# An antibody Fv against a bacterial putative pterin-4-alpha-carbinolamine dehydratase

The binder covers a proline-rich loop near the target's N-terminus and the start of the helix that follows it. The target is a putative pterin-4-alpha-carbinolamine dehydratase from bacteria, and the binder is an antibody Fv.

Target sequence: MSDLKNRHCEPPERFPGPMSPADRDAMLKQLHPEWNLDSDQGPISRRLRFGNFHETVGFVNAVAWIANREDHHPDLEVSYNQCVVRFTTHAVNGLTLNDFVCAARIDALLE

Starting design: VH: QVQLVQSGAEVKKPGASVKVSCKAFGYTLTDYDLHWVRQAPGQGLEWVGWINPSSGITRYAQKFQGRVTMTRDTSISTAYMELSRLRSDDTAVYYCARFKYVDVDGFDSWGQGTMVTVSS VL: DIQMTQSPSSVSASVGDRVTIACQASQYIDDYLNWYQQRPGKAPQLLIYAADTLQSGVPSRFSGSGSGTDFTLTINSLQPEDFATYYCQQQESLPWTFGGGTKLEIK

Folding the sequences together gives this model.
Amino acid sequence: MSDLKNRHCEPPERFPGPMSPADRDAMLKQLHPEWNLDSDQGPISRRLRFGNFHETVGFVNAVAWIANREDHHPDLEVSYNQCVVRFTTHAVNGLTLNDFVCAARIDALLE
Amino acid sequence: QVQLVQSGAEVKKPGASVKVSCKAFGYTLTDYDLHWVRQAPGQGLEWVGWINPSSGITRYAQKFQGRVTMTRDTSISTAYMELSRLRSDDTAVYYCARFKYVDVDGFDSWGQGTMVTVSS
Amino acid sequence: DIQMTQSPSSVSASVGDRVTIACQASQYIDDYLNWYQQRPGKAPQLLIYAADTLQSGVPSRFSGSGSGTDFTLTINSLQPEDFATYYCQQQESLPWTFGGGTKLEIK
Repeated sequence: MSDLKNRHCEPPERFPGPMSPADRDAMLKQLHPEWNLDSDQGPISRRLRFGNFHETVGFVNAVAWIANREDHHPDLEVSYNQCVVRFTTHAVNGLTLNDFVCAARIDALLE
Repeated sequence: QVQLVQSGAEVKKPGASVKVSCKAFGYTLTDYDLHWVRQAPGQGLEWVGWINPSSGITRYAQKFQGRVTMTRDTSISTAYMELSRLRSDDTAVYYCARFKYVDVDGFDSWGQGTMVTVSS
Repeated sequence: DIQMTQSPSSVSASVGDRVTIACQASQYIDDYLNWYQQRPGKAPQLLIYAADTLQSGVPSRFSGSGSGTDFTLTINSLQPEDFATYYCQQQESLPWTFGGGTKLEIK
């Protein structure tokens, strides 16, 4: 199995529905520990903190770059020195592999 | 250790319904997706549909839409597939199969199959 | 729907032989291709997933290859227990579909 950060998002047609709890939990364990599961159906979220607004916006732009290339976009809450990134797959009203792939790619930005 | 045990063979008349059960042992039913796949005598495998046993959400192949219902009872670790308005070409072995994404990306455990014979 | 075409439909071979089974998808499926083994009277069992990755417990004489639309299953040094029907299956898009199967008969 290849690393999540090296995988690409797939069209929603690949997924019959949202990921089952055991697979979801196993995928979550592959991410940075700061990723949280907000509810059983998602989203997954991570709060990132920065020294100033320039760093925060820089991160937001990097996330947008990943999201646009993968055609899978998070919800973002941006303030002066923080960004909360939330992933879910609306097409299935829950979490798919795509949410974890994109989360892992964001983790790789910060390594 | 992981085992899916299905209900016994059924003989039905055209127009009737059949409900096949699939009981999970060695794991928690709600932890993984469950699929149903059938195999007509002497033929290949055909995907019928999927259920998320945690949420109860289902999706069916268009061929079966309107005739199949997949349910589960988590209190007894059992999933069900009901197929209505049976016809002779529904004669098949019906399998339940557990799907696992992590480390497998496939059907890693199958029930023993339930033969459903539809004859007049 | 994505159509999966297997060839040959049957093959007869001797213990120790090398057998190759082909599977072709009607459209691009990347590596979302699994192989299942079904022994007579038994449920299918996962053999290979992601085109080339052996399931845990599967002997190394089995191997898979391919991506996109053309895939192969190879069995090196056939054993008596390899008498079975083999199915490919795509997981690129719903409905997930199987090939017609290849029946392997051991002489």

Numbering is sequential along each chain and follows no antibody scheme. Binder residues are marked heavy or light; all others belong to the target. Every structure and binding effect here is computed, not measured.

At the start, the heavy chain lies along the target from Arg14 to Met27, while the light chain faces Glu10 through Pro16. Each mutant is made from, and compared with, the best design so far, called the working design.

## The Pro16 contact and the heavy-chain loops

Summary for heavy Phe99Ile/light Trp96Tyr: a large predicted setback. Light Trp96 rests against target Pro16, while heavy Phe99 only grazes Asp23. The mutant cannot be placed reliably on the target, and the loss cannot be assigned to either change alone.

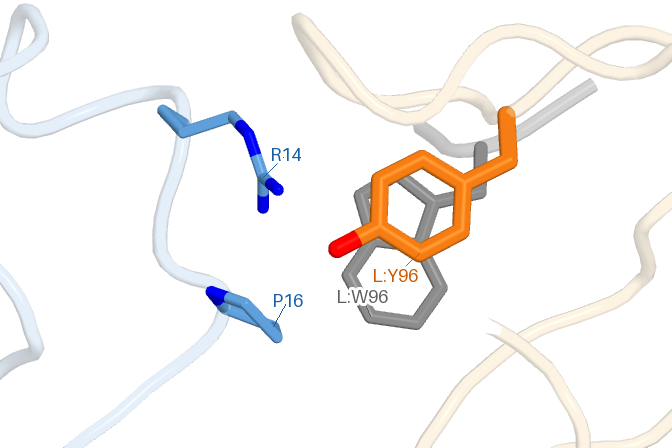
Light Trp96Tyr near target Arg14 and Pro16, with the old side chain in gray, the new one in orange and target residues in blue. Each close-up shows one of several predicted models, with close polar atoms joined by dashes; only those that persist from model to model count as bonds in the text.

Heavy Tyr32Thr leaves the modelled hold on the target looser than the working design's. The tyrosine, in CDR-H1, covers Ala22 and Asp23 at the start of the target helix. Threonine is probably too short to do the same, though the mutant gives no dependable structure to check.

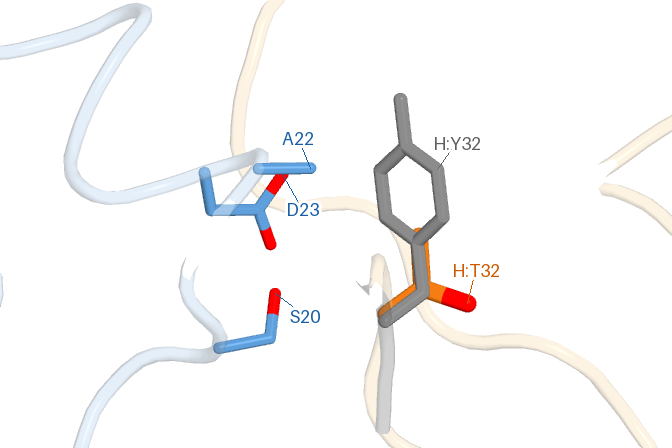
Heavy Tyr32Thr with target Ser20, Ala22 and Asp23.

Carrying heavy Thr30Met, the Fv is predicted to bind about as well as the working design. Both side chains merely brush Pro21, so the longer, more hydrophobic methionine apparently finds nothing further to cover. The starting sequence remains the working design.

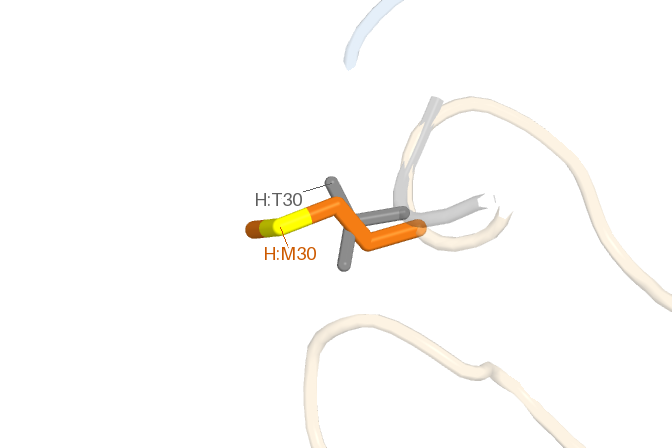
Heavy Thr30Met, with no target residue near enough to be drawn.

Summary for heavy Ile57Gln: a predicted improvement. Isoleucine at this CDR-H2 position makes no consistent contact, whereas glutamine lies against target Pro18. Its longer, more flexible side chain plausibly reaches a ring that the branched isoleucine misses. The change is carried forward.

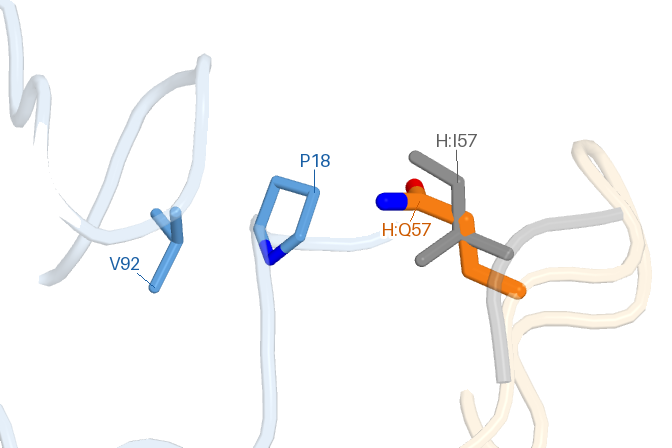
Heavy Ile57Gln with target Pro18 and Val92.

Heavy Tyr101Phe makes the computed hold far tighter. The tyrosine, in CDR-H3, touches Met19 and Asp23 and hydrogen-bonds to Asp23 through its backbone. Phenylalanine keeps all of this and adds Met27 and Leu97. Removing the hydroxyl probably lets the ring settle among these nonpolar side chains without burying a polar group.

Elsewhere, heavy Asp31 gains a backbone hydrogen bond to Ser20, heavy Asp33 loses its bonds to that serine, and heavy Ser54 eases away from Pro21. This mutant becomes the working design.

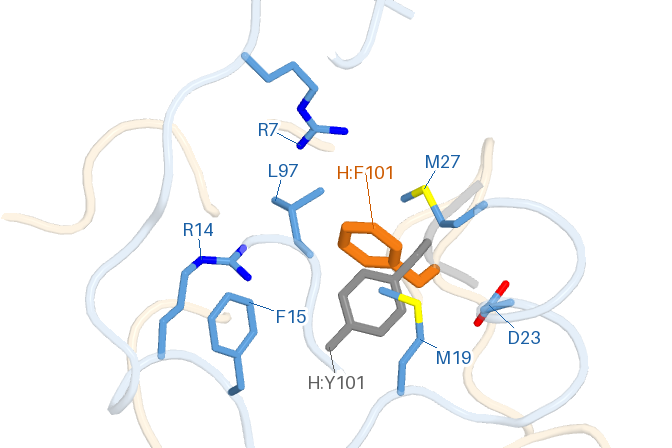
Heavy Tyr101Phe with target residues including Met19, Asp23, Met27 and Leu97.

## Along target Glu10 to Pro16

With light Gln91Tyr, the Fv is expected to bind far more weakly than the working design. Glutamine and tyrosine alike only skim Arg14 from CDR-L3, so the target contacts do not explain the result.

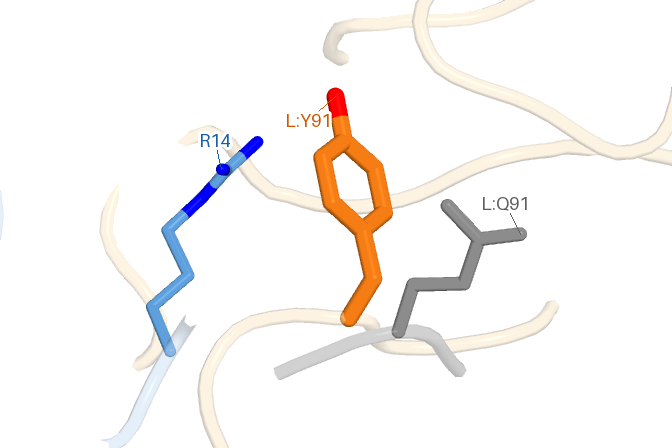
Light Gln91Tyr beside target Arg14.

Summary for heavy Arg59Trp/light Tyr32Thr: a predicted setback. Heavy Arg59, which initially bonds to the backbone of Phe15, now hydrogen-bonds to the backbone of Pro16 and leans on that residue. Tryptophan hardly reaches it. Light Tyr32 hydrogen-bonds to Glu10 and contacts both Glu10 and Arg14, while threonine retains only Arg14.

Light Glu92 gains contact with Arg14, but heavy Trp50 loses Gly17 and light Trp96 loses Pro16. Either change could be responsible, and neither is kept.

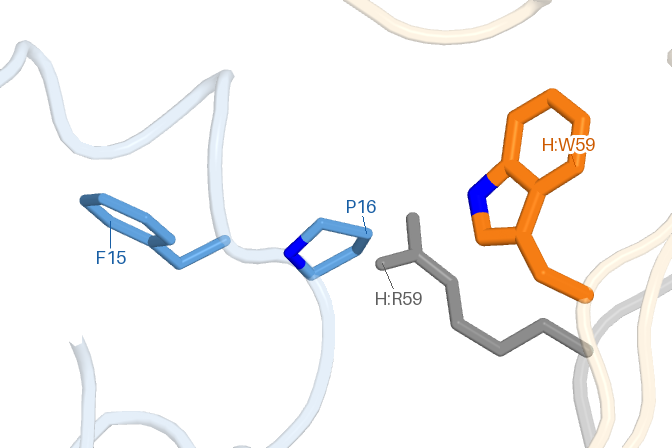
Heavy Arg59Trp with target Phe15 and Pro16.

## The target helix and the loop leading into it

Heavy Phe101Pro/Val102Ile leaves the predicted hold far looser. Both original residues hydrogen-bond to Asp23 through their backbones, and heavy Val102 also sits against Asp23, Ala26 and Met27. No trustworthy complex emerges for the mutant. Proline lacks a backbone NH and could disrupt this bonding, but its effect cannot be separated from that of the bulkier isoleucine.

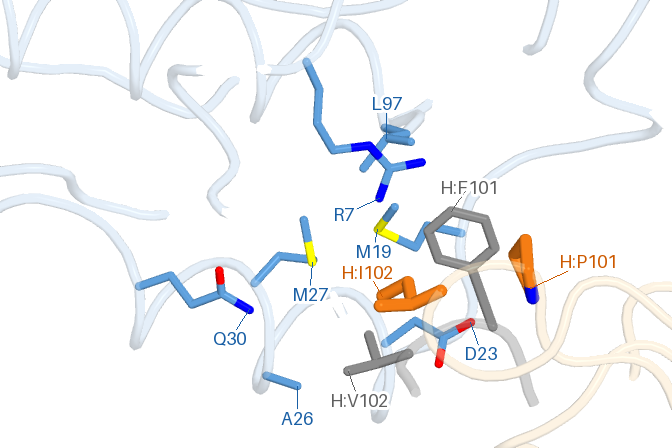
Heavy Phe101Pro/Val102Ile with target residues including Met19, Asp23, Ala26, Met27 and Leu97.

Carrying heavy Arg59Tyr, the Fv is modelled as a far weaker binder. Tyrosine still lies against Pro16 but does not make arginine's hydrogen bond to the target backbone. Both aromatic replacements lose this bond, which suggests that the position needs a long, flexible donor.

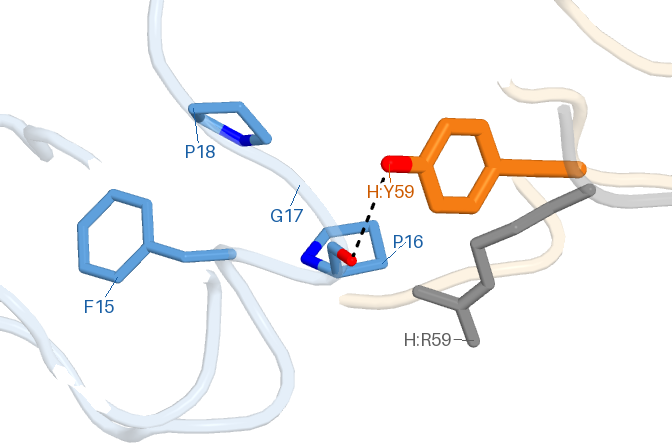
Heavy Arg59Tyr with target Phe15, Pro16, Gly17 and Pro18.

Summary for heavy Phe101Leu/light Tyr32Phe: about neutral in the prediction. Heavy Leu101 keeps Met19, Asp23, Met27 and the backbone bond, but falls short of Leu97. Light Phe32 stays against Glu10 and Arg14 without the hydrogen bond, and heavy Ser54 regains Pro21. Unless the effects offset one another, neither the Leu97 contact nor the Glu10 bond seems essential. The working design is unchanged.

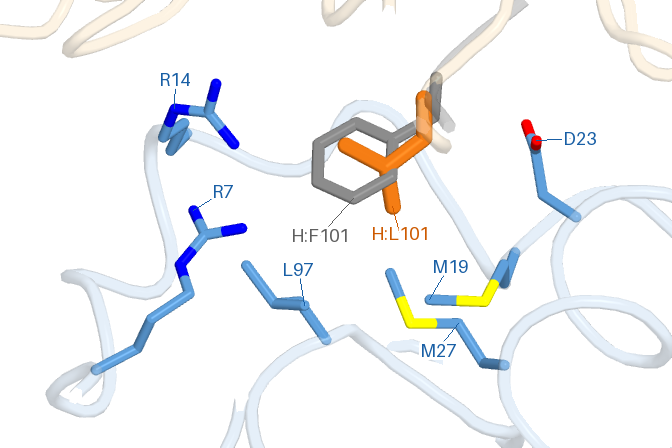
Heavy Phe101Leu with target residues including Met19, Asp23, Met27 and Leu97.

Heavy Asp31Tyr loosens the computed hold. Tyrosine preserves the backbone hydrogen bonds to Ser20 and Ala22, as well as the contact with Ala22. Its neighbor, heavy Tyr32, loses Asp23, so the added bulk may shift how CDR-H1 meets the helix.

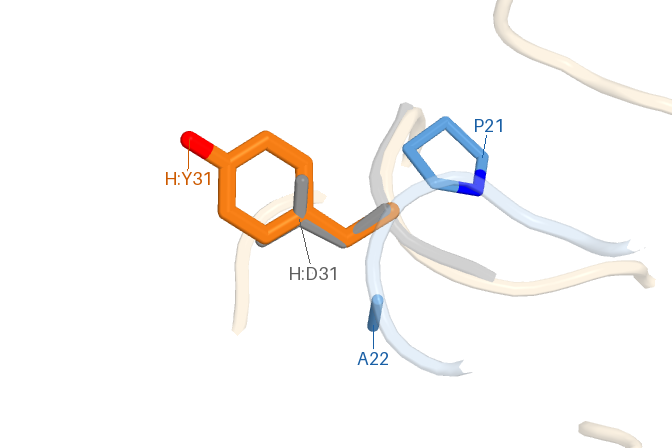
Heavy Asp31Tyr with target Pro21 and Ala22.

With heavy Phe101Arg, the Fv is predicted to bind far more weakly. Phenylalanine sits among Met19, Met27 and Leu97, whereas the arginine mutant has no reliable placement. Burying a charge in this nonpolar patch is probably costly, even with the acidic Asp23 nearby.

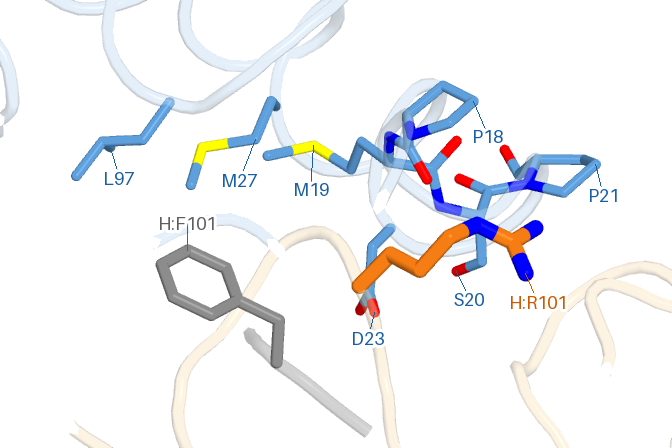
Heavy Phe101Arg laid onto the working design's pose, with target residues including Met19, Asp23, Met27 and Leu97.

## Along target Pro16 to Ala22

Summary for light Trp96Lys: a computed setback. The tryptophan ring offers Pro16 a broad, flat face, a common partner for proline, while lysine makes no lasting target contact. Light Glu92 also comes close to the like-charged Glu10. Lost packing and added repulsion may both contribute.

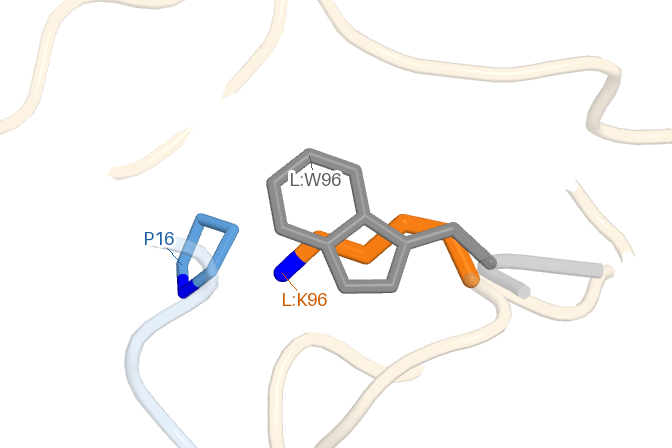
Light Trp96Lys beside target Pro16.

Heavy Asp31Gly/Ser54Asp leaves the modelled hold looser. Heavy Gly31 retains the backbone bonds to Ser20 and Ala22 but has no side chain to set against Ala22. Heavy Asp54 presses on Pro21, which the serine only grazes. The cost could come from glycine's lost contact and greater flexibility, or from a charge beside a nonpolar ring; this mutant does not distinguish them.

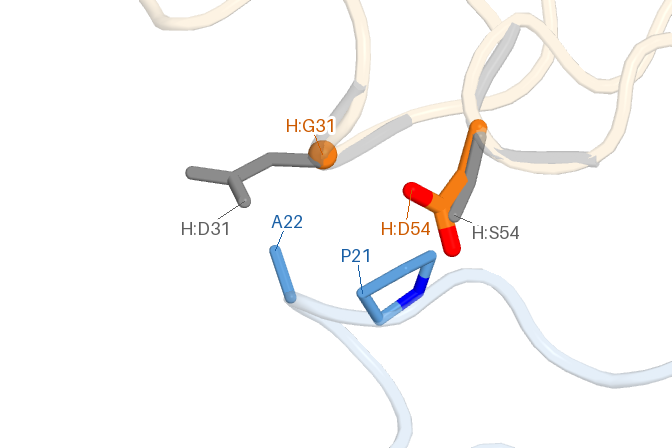
Heavy Asp31Gly/Ser54Asp with target Pro21 and Ala22.

Carrying heavy Asn52Tyr/Lys100Val, the Fv is expected to be a stronger binder than the working design. Heavy Asn52 scarcely meets Pro18, but tyrosine stretches along Pro18, Met19, Ser20 and Pro21 and hydrogen-bonds to the backbone of Met19. Heavy position 100 only brushes Asp23 with either side chain. The contacts point toward the tyrosine, although no mutant isolates it. Both changes enter the working design.

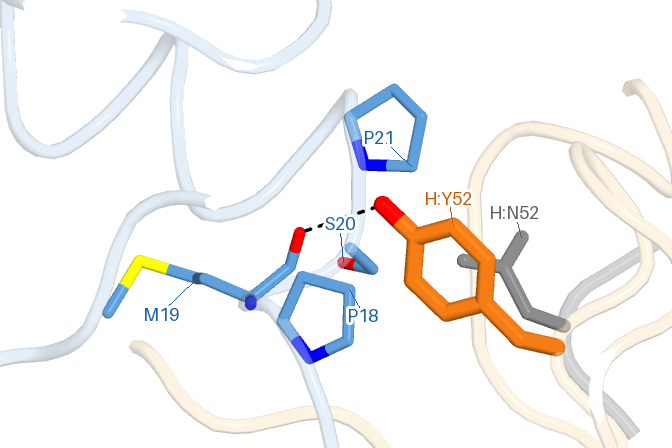
Heavy Asn52Tyr with target Pro18, Met19, Ser20 and Pro21.

Summary for heavy Tyr52Glu/Phe99Tyr: a large predicted setback. Glutamate gives up the Met19 bond and keeps only glancing contact with Pro18 and Pro21. Heavy position 99 has no stable target contact before or after, and light Glu92 again approaches Glu10. Losing the ring at heavy 52 is a plausible cause, but an indirect effect of heavy Tyr99 is also possible. Neither change is kept.

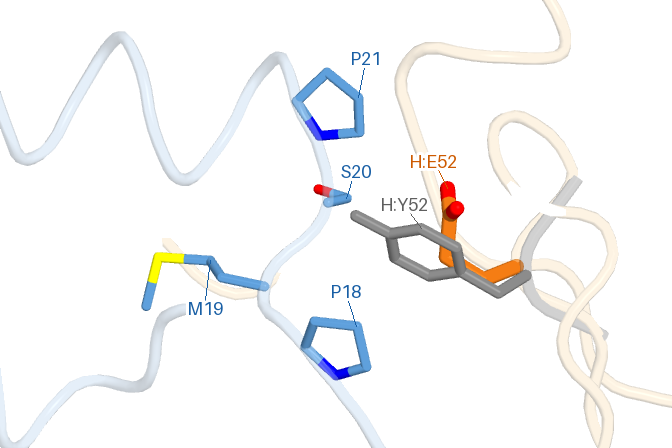
Heavy Tyr52Glu with target Pro18, Met19, Ser20 and Pro21.

## The whole interface

The best design of the series carries heavy Asn52Tyr/Ile57Gln/Lys100Val/Tyr101Phe, with the light chain unchanged. Its predicted binding is far better than that of the start, and its interface is modelled with confidence.

Final design: VH: QVQLVQSGAEVKKPGASVKVSCKAFGYTLTDYDLHWVRQAPGQGLEWVGWIYPSSGQTRYAQKFQGRVTMTRDTSISTAYMELSRLRSDDTAVYYCARFVFVDVDGFDSWGQGTMVTVSS VL: DIQMTQSPSSVSASVGDRVTIACQASQYIDDYLNWYQQRPGKAPQLLIYAADTLQSGVPSRFSGSGSGTDFTLTINSLQPEDFATYYCQQQESLPWTFGGGTKLEIK

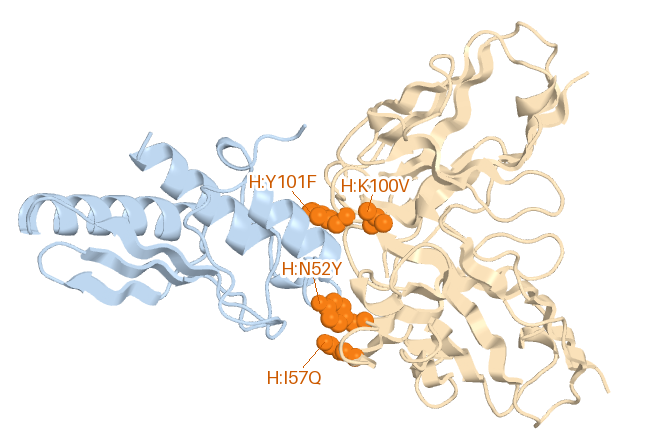
The whole final complex, with the target in pale blue, the binder in pale orange and the side chains that differ from the start as orange spheres.

At the target helix, the predictions favor a nonpolar side chain at heavy 101 against Met19 and Met27: phenylalanine, or possibly leucine. The backbones of heavy 101 and Val102 should remain able to bond to Asp23. Heavy Asp31 and Tyr32 are the preferred residues around Ala22.

Along the proline-rich loop, they favor aromatic faces combined with hydrogen bonds to the target backbone. Heavy Trp50 and light Trp96 cover Pro16, heavy Arg59 bonds to its backbone, and heavy Tyr52, introduced together with heavy Val100, spans Pro18 to Pro21. Glutamine is preferred to isoleucine at heavy 57, although its Pro18 contact does not persist in the final model. At the charged end of the site, heavy Asp105 pairs with Arg14, and an aromatic ring at light 32 covers Glu10 and Arg14.

The predictions argue against arginine or tyrosine at heavy 101, aromatics at heavy 59, tyrosine at heavy 31, threonine at heavy 32 and lysine at light 96. Proline at heavy 101, glutamate at heavy 52 and replacements of heavy Phe99 are also suspect, though tested only alongside other changes. Sparse contact does not make a position free to vary: heavy 30 accepts methionine, but tyrosine at light 91 carries a large predicted cost.